Researcher: The target is an LTD domain-containing protein from Clostridium: MSTNVKIAFINNNIKERNGELHLNDEWIRIENVSNRRINMFGWELWHWKPSKQYSLIYRFPKRIDNLFWTLDPGEIIILFTGYGSNKFIEETSDHKSEFHFYCGKNSFIWNNAGDIACLFDTESMTSTLAVP

The starting nanobody, numbered sequentially, is: QVQLQESGGGLVQAGGSLRLSCTASGRIDVRTIMGWFRQAPGKEREFVATVLGAGVLTDYADSVKGRFTISRDNAKNTVYLQMNSLKPEDTAVYYCAALRGGNIKWAEDYDYWGQGTQVTVSS

Backbone model:
Amino acid sequence: MSTNVKIAFINNNIKERNGELHLNDEWIRIENVSNRRINMFGWELWHWKPSKQYSLIYRFPKRIDNLFWTLDPGEIIILFTGYGSNKFIEETSDHKSEFHFYCGKNSFIWNNAGDIACLFDTESMTSTLAVP
Amino acid sequence: QVQLQESGGGLVQAGGSLRLSCTASGRIDVRTIMGWFRQAPGKEREFVATVLGAGVLTDYADSVKGRFTISRDNAKNTVYLQMNSLKPEDTAVYYCAALRGGNIKWAEDYDYWGQGTQVTVSS
């Protein structure tokens, strides 16, 4: 399926830091791989656990800090499992411009190999990626 | 809300094939899982198969893997169950159902149901 936004990576190899596991060390990277500006208001990420569960994980908002946002060509989203404030981080010499969003969960989501992250726009399932 | 209507049931000899169809009265959201359950006389309703998206993600009960294929035509609001190599133990009323999220194999989590269509497999 040809798509303009895709799930590019699931970061789920979580290690303790100072004796603790941190929910926001788990995240998903989503990328605009097209040459078009994309409005993702109402797009959804779902979790498909084969033979068990199908759950809504995140719905993308219209605004960040009361400002309209779009995902421009080459920009990325980092969707963290835990809590935080949505923000845009401008490109530096070290990384591309990126948006940070937070699922607001109290437990890890992507820790079972074979589960599938499913990204939907308002009309179709645009991207999937299996949890490693 | 959405009404589901099954068709294609009937009597068939063991080893034969049938294709069930389930047509929805309205547009089915692409995020909705469509599935098939069946209920034999004296038994509980059991999971058969599910499909999500335009047929990209599917799941099957072990008893039907390799013999049954679920598919979905979103333009026609229709889900199909192709049943090959039918056995007498496949005899049941087959139900189409829709899930907006929840446990995929639990009939009680499904939000919409068809009336069922009888499939009878003779030996």

Modeller: All structures and binding effects here are computed predictions, with no experimental measurements behind them.

Researcher: What does G53R+G101Q do to the starting binder?

Modeller: Predicted binding is about the same, so the start remains the template for further replacements. Both binder glycines only graze the target. Arg53 now rests against target Met125, while Gln101 meets target Trp46 and hydrogen-bonds to the Leu56 backbone. Binder Val56 loses Met125, and the added contacts bring no net gain.

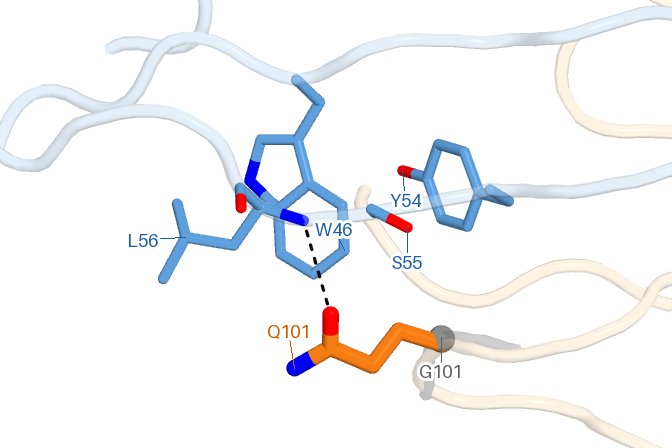
G101Q is shown near target Trp46, Tyr54 and Leu56, with the old side chain gray, the new one orange and target residues blue. Only one of the repeated predictions is pictured each time, with dashes for its possible hydrogen bonds; the text follows the consensus of the predictions, so the two can differ.

Researcher: And N103M+I104S, in CDR3?

Modeller: That is predicted to weaken binding greatly. In the template, both residues hydrogen-bond to the target's Lys52 backbone, and Ile104 lies against target Trp48, Lys52, Gln53 and Tyr54. The variant cannot be placed reliably, so lost hydrophobic packing is only a plausible cause.

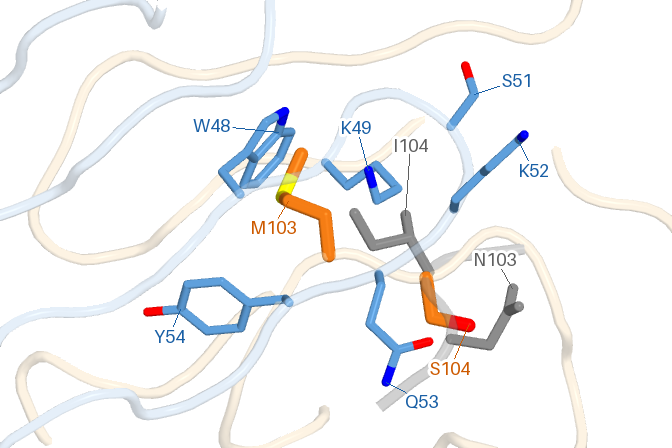
N103M+I104S is overlaid on the template's pose beside target Trp48, Lys52 and Tyr54.

Researcher: What about I33V+L57I?

Modeller: It outperforms in silico and becomes the template. Binder position 33 still contacts target Trp48 and Tyr54, and position 57 keeps target Trp48, Ile116 and Met125, though binder Val56 loses Met125. The reshaped side chains may fit this hydrophobic patch better, but neither can be credited alone.

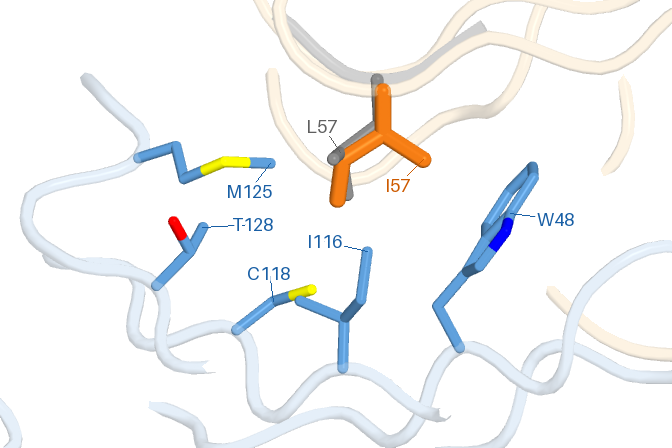
L57I is shown with target Trp48, Ile116 and Met125.

Researcher: How does R100M+G101W fare?

Modeller: It is expected to hurt. Binder Met100 stays marginal, like the arginine, while Trp101 turns a glancing contact with target Trp46 into packing. However, binder Gly102 loses its backbone hydrogen bond to target Gln53, suggesting that the loop shifts.

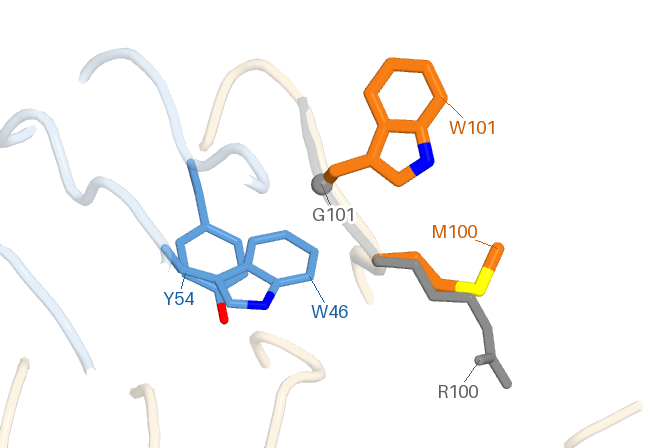
R100M+G101W appears beside target Trp46 and Tyr54.

Researcher: What happens with R31K+K105D?

Modeller: This variant underperforms in silico. Binder Lys31 keeps arginine's contacts, including the salt bridge to target Glu44 and packing against Trp46 and Phe120. Position 105 trades target Ser51 for Lys52, and binder Asp59 loses its hydrogen bonds to Ser51, which may be the cost.

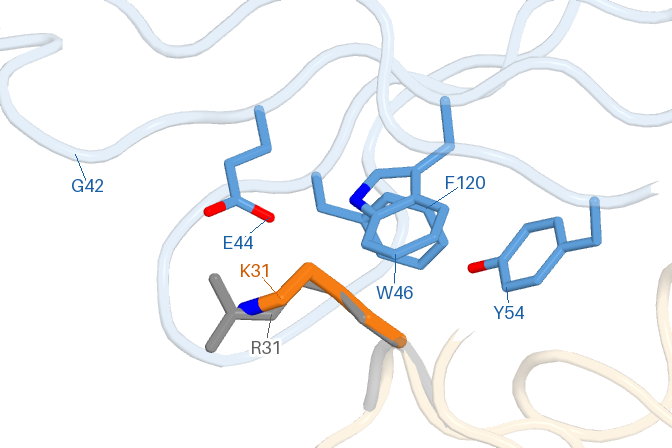
R31K is drawn among target Glu44, Trp46, Tyr54 and Phe120.

Researcher: And R31Y+N103A?

Modeller: Binding is predicted to weaken sharply, and no dependable arrangement emerges. Tyrosine cannot reproduce binder Arg31's salt bridge to target Glu44, and alanine lacks the amide that bonds to the target's Lys52 backbone. Either loss could matter.

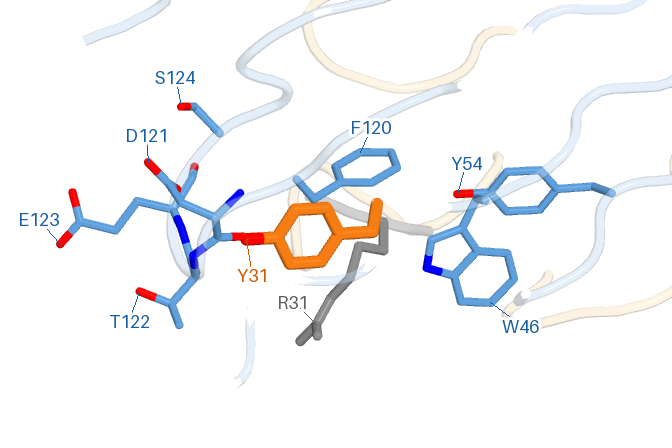
R31Y is superimposed on the template's pose near target Trp46, Tyr54 and Phe120.

Researcher: What comes of V33L+G101F?

Modeller: The pair is expected to hurt. Binder Leu33 touches target Trp48 and Tyr54 as valine does, Phe101 adds packing against target Trp46, and binder Val56 regains target Met125. These contacts do not explain the decline.

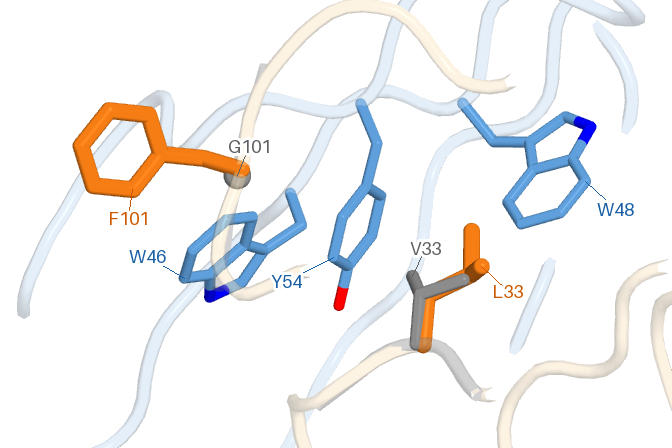
V33L+G101F is shown against target Trp46, Trp48 and Tyr54.

Researcher: How about I104T+K105D?

Modeller: It underperforms the template in silico. Binder Thr104 keeps the backbone pairing with target Lys52 and adds a hydrogen bond there, but retains only Trp48 of isoleucine's packing partners. Asp105 and binder Asp59 both leave target Ser51 for Lys52, where Asp59 forms a salt bridge. Both K105D variants lose the Ser51 bonds, which suggests that charge reversal disturbs them.

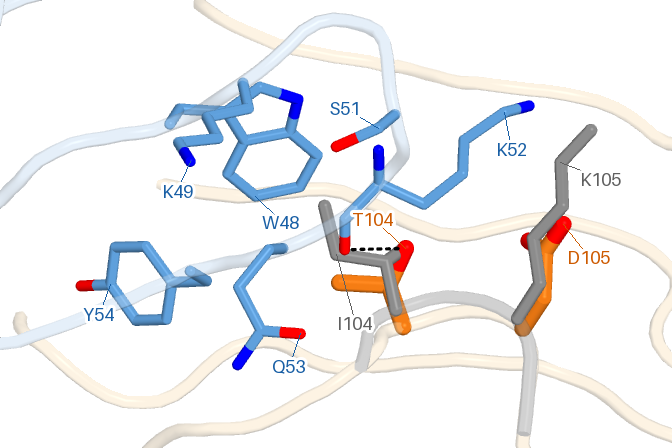
I104T+K105D appears with target Trp48, Ser51, Lys52 and Tyr54.

Researcher: What does V30W+N103Y do?

Modeller: It is predicted to weaken binding severely, with no trustworthy placement. The template's Val30 sits against target Phe120, Glu123 and Ser124, and its Asn103 bonds to the target backbone. Large rings may crowd either site.

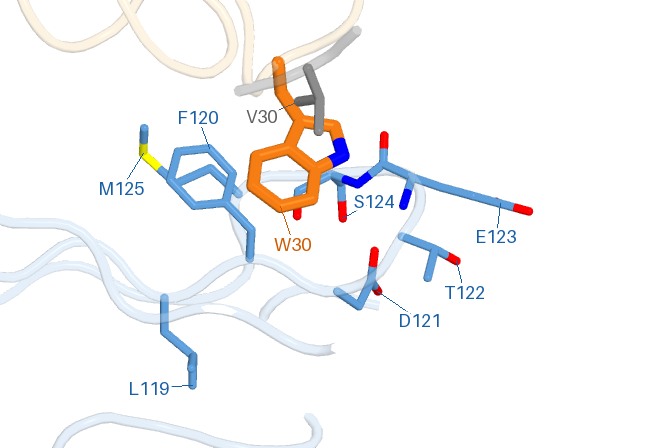
V30W is laid onto the template's pose beside target Phe120, Glu123 and Ser124.

Researcher: And R27N+G101F?

Modeller: Predicted binding weakens. Binder Asn27 gives up arginine's faint contact with target Glu123. Phe101 again leans on target Trp46, while binder Gly102 loses its bond to target Gln53. An aromatic at 101 has now accompanied a decline with several different partners, so it probably suits this loop poorly.

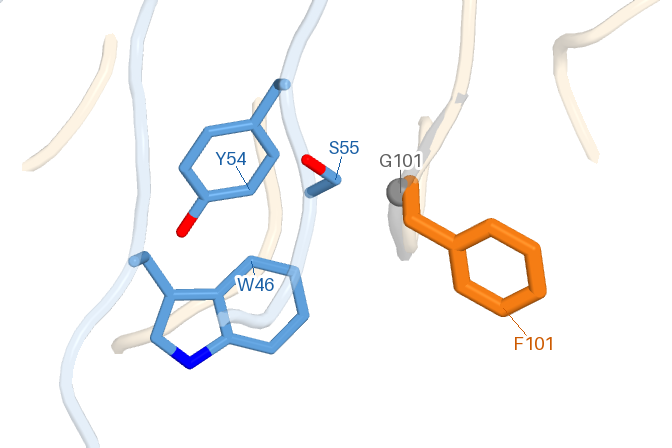
G101F is drawn near target Trp46, Tyr54 and Ser55.

Researcher: What about V30I+G102S?

Modeller: That is expected to hurt badly, and the bound geometry is uncertain. Binder Gly102 normally uses its backbone to bond with target Gln53 and Tyr54, perhaps in a conformation that serine adopts less easily. Isoleucine might instead crowd valine's site by target Phe120; the effects cannot be separated.

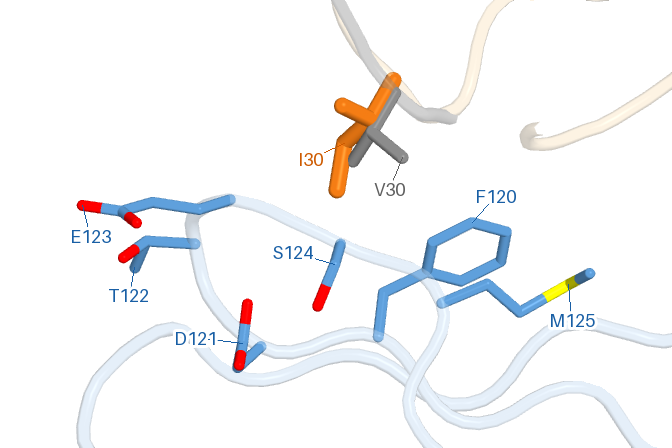
V30I is shown with target Phe120, Glu123 and Ser124.

Researcher: How does V30P+I104L fare?

Modeller: It is predicted to strengthen binding, and both replacements join the template. Binder Pro30 keeps valine's contacts with target Phe120, Glu123 and Ser124. Leu104 trades target Tyr54 for Ser51 while retaining Trp48, Gln53 and the backbone pairing with Lys52. Proline may stiffen CDR1, or leucine may fit better, but neither is tested alone.

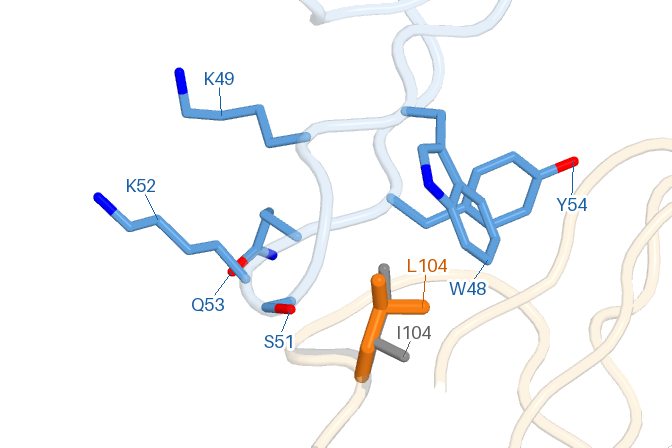
I104L appears among target Trp48, Ser51, Lys52 and Gln53.

Researcher: What happens with D59S+G101D?

Modeller: It underperforms by a wide margin in silico, without a convincing bound structure. Serine may be too short to keep binder Asp59's bonds to target Ser51, and Asp101 would put a charge where glycine skims target Trp46 and Tyr54.

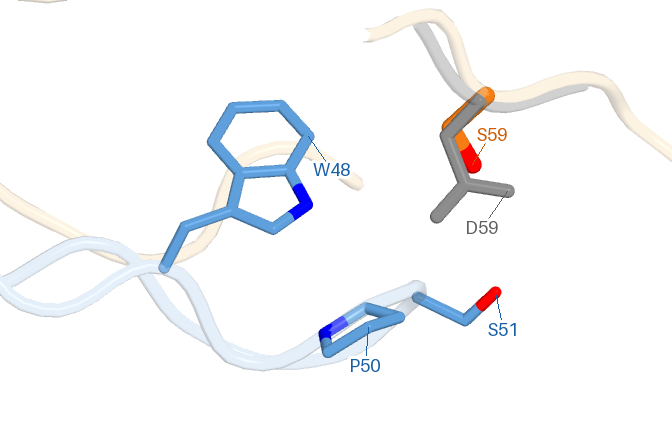
D59S is overlaid on the template's pose near target Trp48, Pro50 and Ser51.

Researcher: And V33W+N103S?

Modeller: Binding is predicted to weaken greatly. Binder Trp33 still meets target Trp48 and Tyr54, and Ser103 keeps the bond to target Lys52. But binder Leu52 loses Trp48, and binder Asp59 loses part of its hold on target Ser51. The bulky indole plausibly displaces its neighbours.

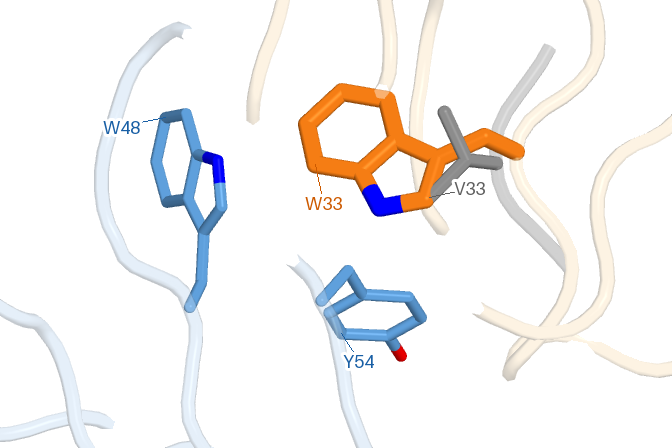
V33W is drawn against target Trp48 and Tyr54.

Researcher: What comes of T50V+R100N?

Modeller: This is expected to hurt considerably, and the binder's placement is unresolved. Its Thr50 and Arg100 only brush target Trp48 and Trp46, respectively, so direct contacts offer little explanation. They might support the binder's own loop shapes.

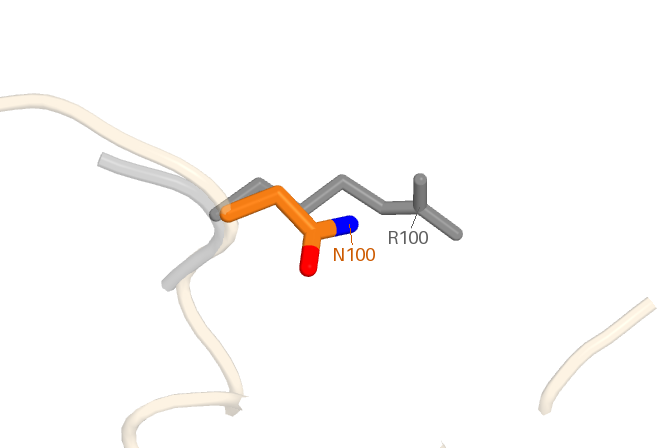
R100N is laid onto the template's pose, with no target residue close enough to draw.

Researcher: How about R31P+K105R?

Modeller: It underperforms heavily in silico and yields no reliable complex. Binder Arg105 conserves the charge of the lysine beside target Ser51. Pro31 seems the likelier cause, since it cannot bridge to target Glu44 and lacks arginine's reach along Trp46 and Phe120.

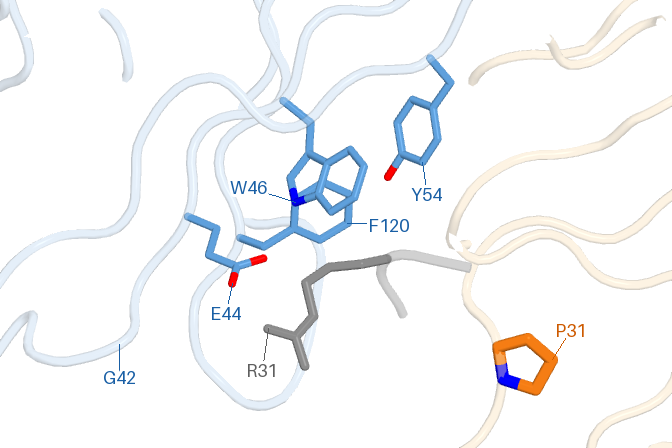
R31P is superimposed on the template's pose by target Glu44, Trp46 and Phe120.

Researcher: What does D59E+G101P do?

Modeller: Weaker binding is predicted. Binder Glu59 keeps the hydrogen bonds to target Ser51 and now reaches Trp48 and Pro50, while Pro101 stays as peripheral as glycine. Binder Ile57 loses target Met125 and binder Leu104 loses Ser51, so the longer acid or stiffer loop may unsettle nearby packing.

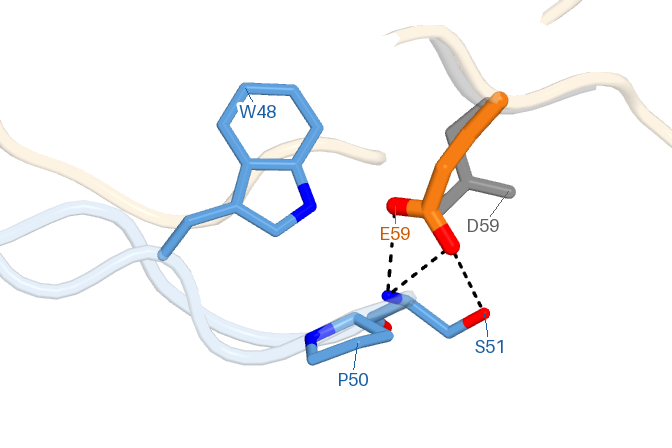
D59E is shown beside target Trp48, Pro50 and Ser51.

Researcher: And R31Q+K105S?

Modeller: The pair is expected to hurt greatly, leaving no credible binding geometry. Glutamine lacks the charge that pairs binder Arg31 with target Glu44, and serine may not reach target Ser51 as binder Lys105 does.

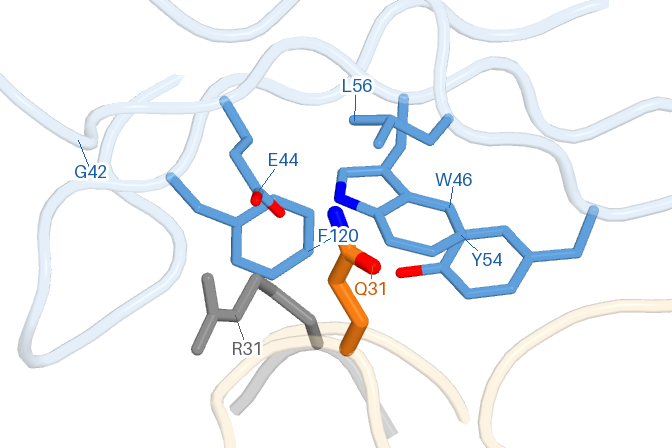
R31Q is overlaid on the template's pose among target Glu44, Trp46, Tyr54 and Phe120.

Researcher: Which design is best overall?

Modeller: The template carrying V30P+I33V+L57I+I104L, which far outperforms the start in silico and has a confidently predicted interface: QVQLQESGGGLVQAGGSLRLSCTASGRIDPRTVMGWFRQAPGKEREFVATVLGAGVITDYADSVKGRFTISRDNAKNTVYLQMNSLKPEDTAVYYCAALRGGNLKWAEDYDYWGQGTQVTVSS

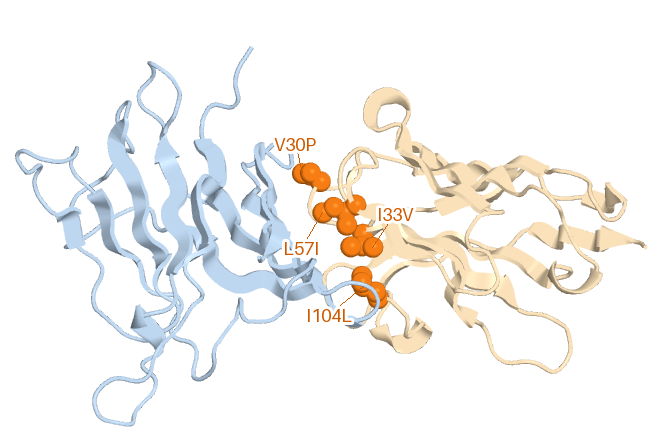
The whole final complex shows the target in pale blue, the binder in pale orange and side chains that differ from the start as orange spheres.

Researcher: So what does this target want from a binder?

Modeller: The predictions favor moderately sized aliphatic side chains around target Trp48, supplied by binder Val33, Leu52, Ile57 and Leu104, with a compact Pro30 against target Phe120. They also favor a long, positive Arg31, which pairs with target Glu44 and lies along Trp46 and Phe120. Binder Arg27 adds a salt bridge to target Glu123 in the final model.

Along target Ser51 to Tyr54, the preference is to preserve hydrogen bonds from binder Asp59, Asn103 and the backbones of Gly102 and Leu104, with Lys105 alongside.

In the binder, the predictions discourage losing the charge at 31, aromatic bulk at 30, 33 or 101, small polar residues at 104, and aspartate at 105. Since the replacements come in pairs, each of these preferences is an inference. Overall, refining the existing fit fares better in silico than adding contacts.